The target is a DUF4142 domain-containing protein from the Telluria group.

Target sequence: MKMKFCGAVLALVTATASYAQSVNKGDQQILKELAQANMAEVAAGEIALQKSESADVKKFAQQMVDDHTKGLQAVQNVARAKNVTLPMEPDARHKQMAEHLNTLSGAAFDKAYLADAGVKDHKAAHAKVAEAQKKATDPDVKALAAELQPTIDKHLQTVQGLASGKQ

Starting binder: MKSAEAVFYKAIKEALEKGEKLSKKVIEKAFRKLLRKARKQGSEKQLRELEVAYMLANYALKVMFGDPLKAVERQLKAARKRARQ

Predicted complex (target, then binder):
Amino acid sequence: MKMKFCGAVLALVTATASYAQSVNKGDQQILKELAQANMAEVAAGEIALQKSESADVKKFAQQMVDDHTKGLQAVQNVARAKNVTLPMEPDARHKQMAEHLNTLSGAAFDKAYLADAGVKDHKAAHAKVAEAQKKATDPDVKALAAELQPTIDKHLQTVQGLASGKQ
Amino acid sequence: MKSAEAVFYKAIKEALEKGEKLSKKVIEKAFRKLLRKARKQGSEKQLRELEVAYMLANYALKVMFGDPLKAVERQLKAARKRARQ
Repeated sequence: MKMKFCGAVLALVTATASYAQSVNKGDQQILKELAQANMAEVAAGEIALQKSESADVKKFAQQMVDDHTKGLQAVQNVARAKNVTLPMEPDARHKQMAEHLNTLSGAAFDKAYLADAGVKDHKAAHAKVAEAQKKATDPDVKALAAELQPTIDKHLQTVQGLASGKQ
Repeated sequence: MKSAEAVFYKAIKEALEKGEKLSKKVIEKAFRKLLRKARKQGSEKQLRELEVAYMLANYALKVMFGDPLKAVERQLKAARKRARQ
């Protein structure tokens, strides 16, 4: 007569499992990668503000610092609501990019900054937010990706103009 | 506190002006003080801004080259500009 114990335990597990499924591993990874991309752009922009002597590059860099700080704040707002802890640093590739940029000066710096942190990273960010809009399961993560997209697209258009017409 | 990120950078700037070295300890002291204040006010906007400013400041220690005071002043100016938008 000891078979009646199992029913109550199953109900408690079901309640905790439903709560735990609000943000899956894929959506957590999207939030973490978006945070790291924004952090990397802020850092690269700050390096450019210190090192570039080009007014056009500095103007773009200031825009990167301002807009990607706002982007990181938007990511953090969703991460807090979903109980996701964001990384404190960009990934290894972006850390190596920052180190490399710090070794350069003059026109070589400007070219590398616009090519790497500018064009390459914004093409990657465009692809990432497009993928997130299609594949994220959490509606707030989807909405975040949609919110970031217009700014990323504007940045990419601006930097492609700077890089292709670079003076 | 209207702009948590501006107040955070101002606190770091003031520490540097007193001769303190830009370090994890200076950044963390500013963060903890302002975090307690933001939690008491119950402002999610202030908490978000402060947490992001802390993340960025901690990362800057690893990649910053040049004058720390000028870097913090630039961040303070940018934070004030964002608060007006």

All structures here are modelled, and every binding outcome is a prediction drawn from them, not a measurement.

Problem: Is the binder predicted to lose affinity with V to H at position 52 and R to K at position 74?

Solution: Yes, predicted affinity falls sharply, so the start remains the working design. H52 hydrogen-bonds to target Q76, while binder E51 loses that bond. K74 keeps the salt bridge to target E46 but leaves L49. Crowding by histidine or lysine's shorter reach could be responsible.

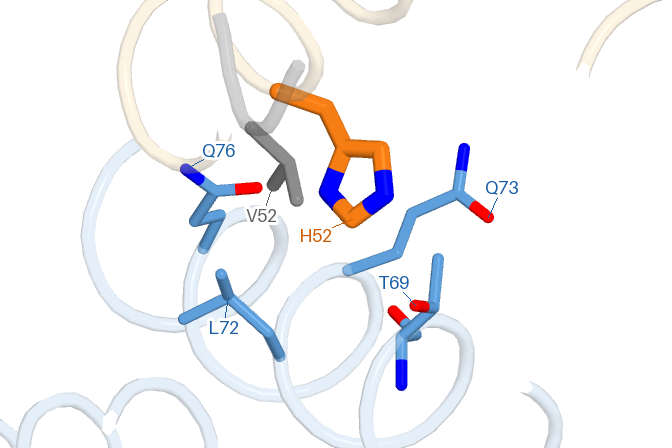
V to H at position 52 (old side chain gray, new orange), with target T69, L72, Q73 and Q76 in blue. In every panel, a dashed line is a polar contact in that particular model; the text goes by what most predictions agree on, which may be fewer bonds.

Problem: If we swap in L to D at position 56, F to W at 65 and R to D at 82, does the predicted hold change?

Solution: Yes, it weakens greatly, and no reliable complex is predicted. L56 lay against target M39, V42 and L72, and R82 paired with target D66. Aspartate plausibly suits neither a greasy patch nor an acidic neighbour.

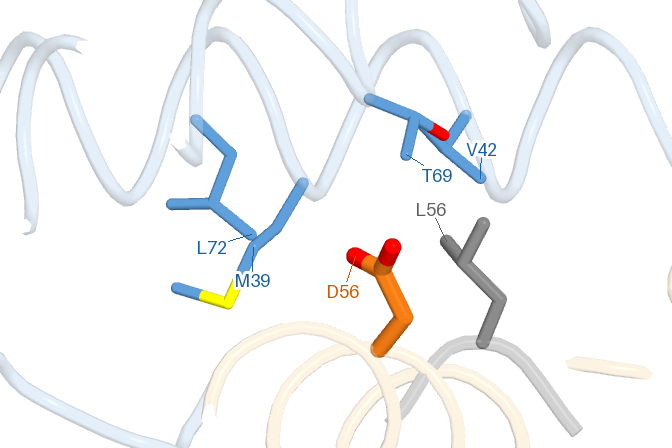
L to D at position 56, with target M39, V42 and L72.

Problem: Rank L to Y at position 47, Y to E at 59 and A to T at 78 against the working design: which should bind more strongly?

Solution: The working design, by a wide predicted margin. The variant cannot be placed with confidence, perhaps because a charge replaces the ring that covered target M39, A43 and P90.

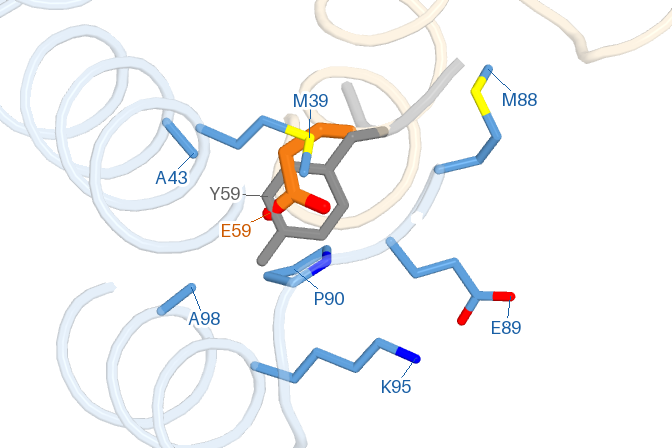
Y to E at position 59, with target M39, A43 and P90.

Problem: Does F to S at position 65 cost predicted affinity?

Solution: No, predicted affinity rises, and S65 joins the working design. This loop residue still touches target N102 and now hydrogen-bonds to it, suggesting that a small hydroxyl suits the amide better than a ring does.

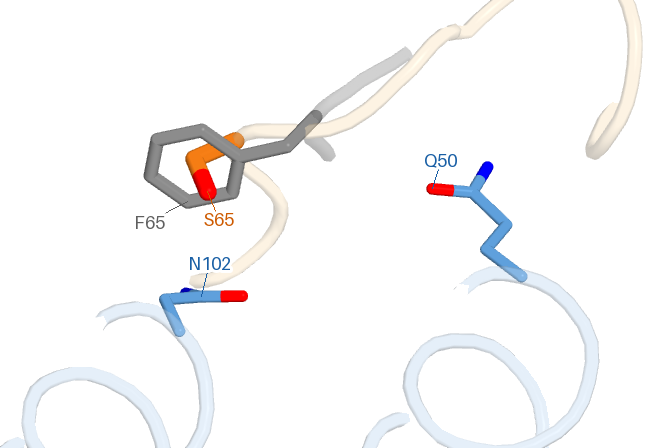
F to S at position 65, with target Q50 and N102.

Problem: With L to M at position 56, does the modelled binder hold on any differently?

Solution: Not really; the prediction is similar, and L56 stays. Methionine also contacts target M39, V42 and L72, trading T69 for A43, so either hydrophobic side chain seems to fit.

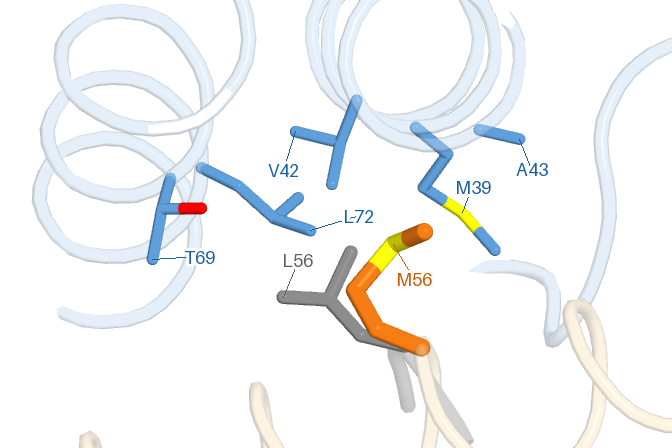
L to M at position 56, with target M39, V42, A43 and L72.

Problem: Which is predicted to bind more strongly, the working design or a variant with Y to A at position 59 and R to L at 82?

Solution: The working design is predicted to be far stronger. Y59 spanned target M39, A40, A43, E89 and P90, whereas alanine reaches only P90. Binder R82 was by now marginal, making the missing ring the likelier cause.

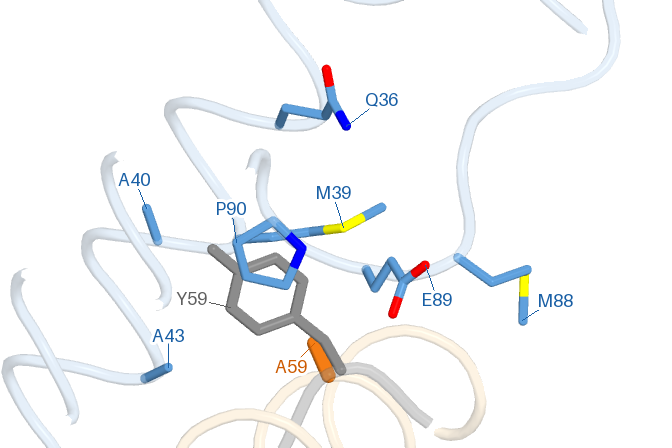
Y to A at position 59, with target M39, A43 and P90.

Problem: Do L to P at position 47 and E to D at 49 lower predicted affinity?

Solution: Yes, a large loss is predicted. Position 47 loses its faint contact with target R80, while D49 still grazes target Q73. Such small differences explain little; proline may distort the binder's third helix.

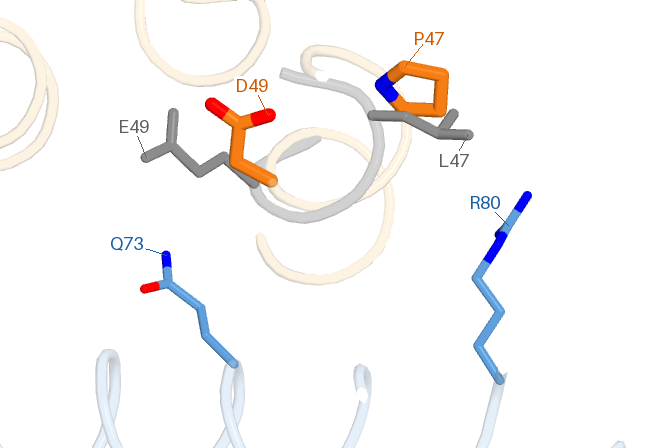
L to P at position 47 and E to D at 49, with target Q73 and R80.

Problem: If we introduce E to D at position 5, E to G at 44 and M to Q at 64, does the predicted hold shift?

Solution: Hardly; predicted binding is comparable, and none is kept. G44 gives up a salt bridge to target R80, and Q64 leaves target E46 and I47, so those contacts look dispensable. D5 stays peripheral.

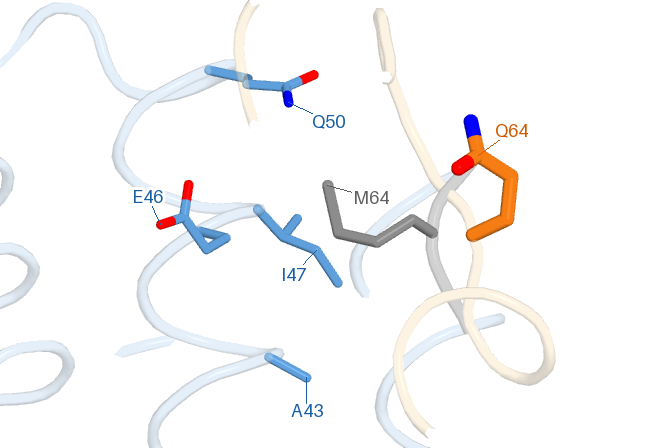
M to Q at position 64, with target E46 and I47.

Problem: How does a variant with L to Y at position 47 and L to N at 56 rank against the working design?

Solution: It is predicted to bind far more weakly. Y47 gains packing against target R80, but N56 retains only target V42, losing M39, T69 and L72. A polar amide probably covers this largely hydrophobic patch poorly.

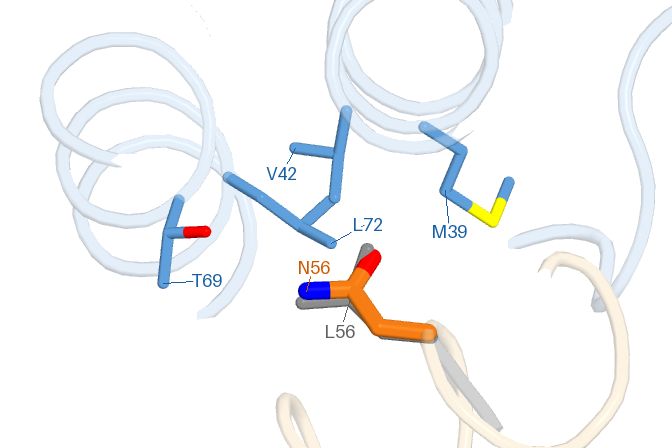
L to N at position 56, with target M39, V42, T69 and L72.

Problem: Is Y to L at position 54 expected to reduce affinity?

Solution: Yes, expected affinity drops steeply. Y54 rested on target M88, whereas leucine finds no stable partner, and binder N58 loses M88 too. This lone substitution suggests that hydrophobicity is insufficient without the ring's reach or flat face.

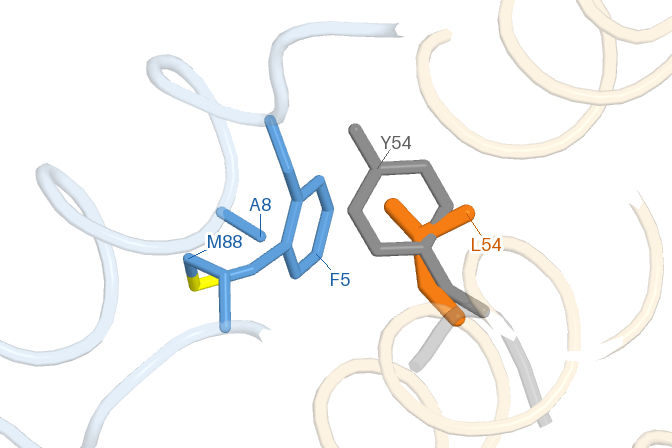
Y to L at position 54, with target M88.

Problem: Do Y to F at position 54 and S to N at 65 alter the modelled hold?

Solution: Not appreciably; the prediction matches the working design, which stands. F54 keeps target M88, implying that the ring matters more than its hydroxyl. N65 touches target N102 without the hydrogen bond, so that bond seems optional.

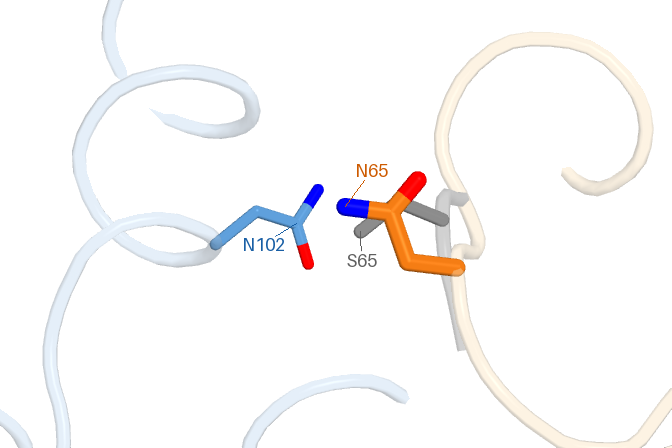
S to N at position 65, with target N102.

Problem: Rank E to F at position 51 plus Y to F at 59 against the working design: which is predicted to be stronger?

Solution: Neither; they look equivalent in the model, so nothing carries forward. F59 preserves tyrosine's packing partners. F51 lies against target Q76, replacing a hydrogen bond there and a salt bridge to target R80, which appear inessential unless the substitutions offset each other.

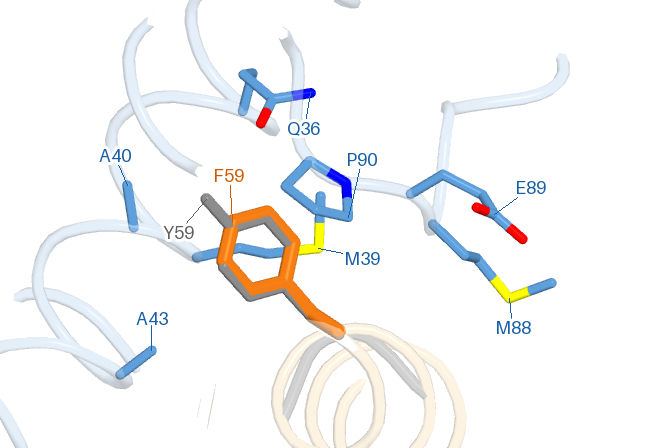
Y to F at position 59, with target M39, A40, A43 and P90.

Problem: Is predicted affinity lost with E to K at position 44, M to Q at 55 and R to Q at 74?

Solution: Yes, the predicted loss is large. K44 and Q74 forfeit salt bridges to target R80 and E46, respectively. Q55 hydrogen-bonds to target Q76 and the P87 backbone but leaves L72 and L86. The new bonds apparently cannot repay the combined losses.

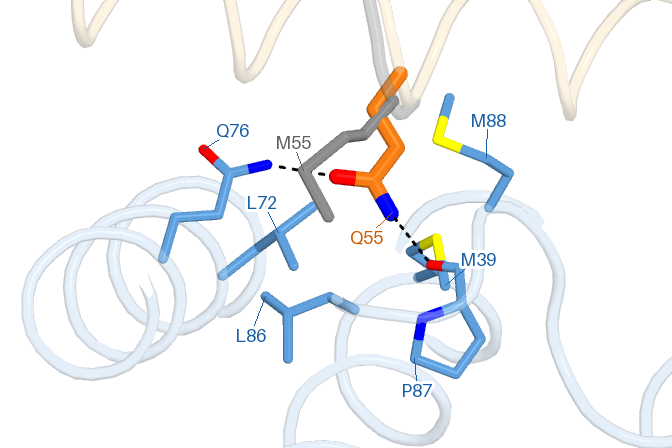
M to Q at position 55, with target L72, Q76, L86 and P87.

Problem: If we swap in L to P at position 47 alone, does the predicted hold differ?

Solution: Yes, it is predicted to be much weaker. Only a glancing contact with target R80 disappears. Proline lacks the backbone hydrogen that helices rely on, so helix disruption is the likely explanation, here and in the earlier proline round.

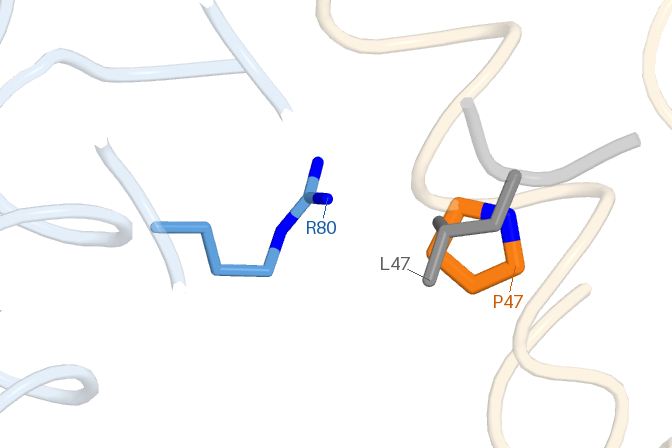
L to P at position 47, with target R80.

Problem: Which should bind more strongly, the working design or one with M to Q at position 55 and R to K at 82?

Solution: The prediction heavily favors the working design, and the variant has no dependable bound arrangement. M55 nestled among target M39, L72, L86 and M88, while R82 only skimmed the target, so suspicion falls on polarity at position 55.

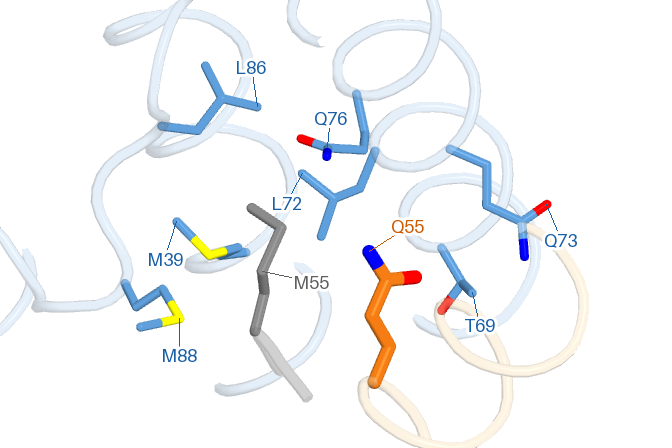
M to Q at position 55, overlaid on the earlier design's pose, with target M39, L72, L86 and M88.

Problem: Do E to Q at position 49 and M to V at 64 reduce predicted affinity?

Solution: No, a gain is predicted, and both enter the working design. Q49 still only brushes target Q73, while V64 keeps target E46 and trades I47 for Q50. The contacts do not clearly explain the gain.

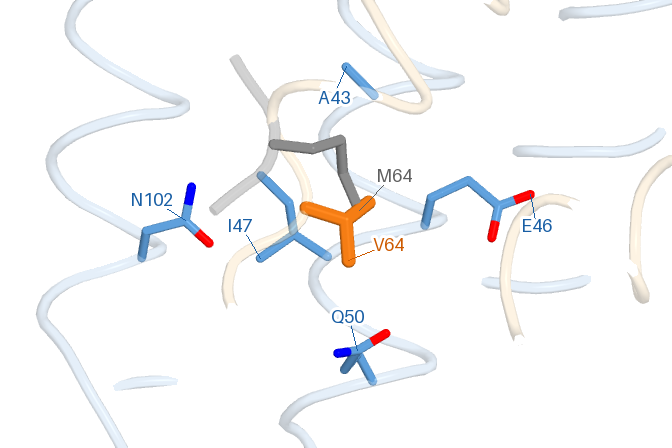
M to V at position 64, with target E46, I47 and Q50.

Problem: With Y to S at position 59 and A to N at 71, does the modelled hold change?

Solution: Yes, predicted binding is far weaker, with no trustworthy placement. Serine probably cannot replace the ring's broad packing, though enlarging A71 beside target E46 may also hurt.

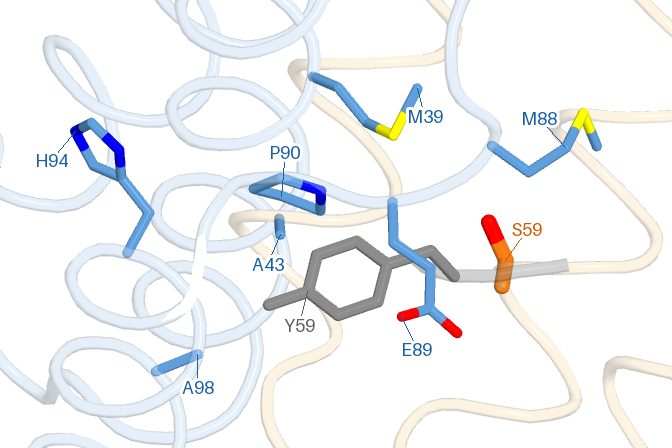
Y to S at position 59, overlaid on the earlier design's pose, with target M39, A43 and P90.

Problem: Rank L to G at position 34, R to I at 48 and V to M at 64 against the working design: which should bind more strongly?

Solution: The variant is predicted to be stronger and is adopted. I48 keeps target Q73, Q76 and N77, loses the N77 hydrogen bond and adds packing against R80. Removing a positive charge near that arginine may help. M64 regains target I47, and G34 makes no lasting target contact. No substitution can be credited alone.

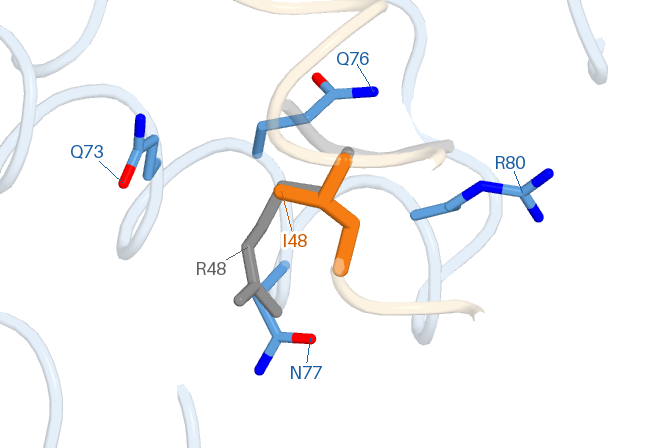
R to I at position 48, with target Q73, Q76, N77 and R80.

This design is the best overall, predicted to bind far better than the start. It carries L to G at position 34, R to I at 48, E to Q at 49 and F to S at 65.

Final binder: MKSAEAVFYKAIKEALEKGEKLSKKVIEKAFRKGLRKARKQGSEKQLIQLEVAYMLANYALKVMSGDPLKAVERQLKAARKRARQ

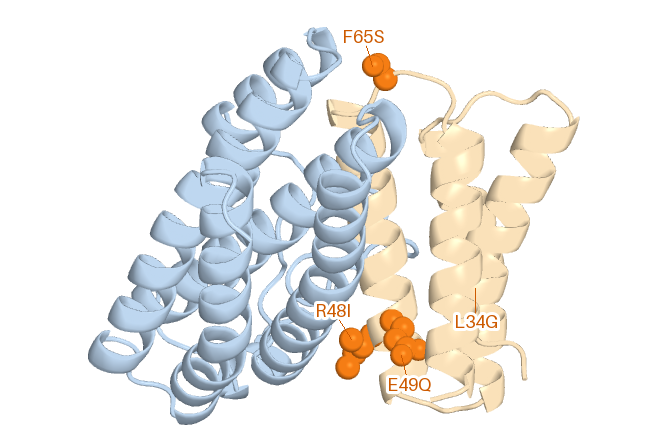
The final complex, with the target pale blue, the binder pale orange and side chains that differ from the start as orange spheres.

The predictions favor a hydrophobic face on the binder's third helix: an aromatic ring at 54 against target M88, methionine at 55 against target L72 and L86, leucine or methionine at 56 against target M39 and V42, and tyrosine or phenylalanine at 59 spanning target A43 and P90. Around this core, they favor serine over phenylalanine at 65 and, less certainly, isoleucine at 48 and arginine at 74, the latter paired with target E46. They argue against proline at 47, leucine at 54, polar replacements at 55 or 56, and small or charged residues at 59.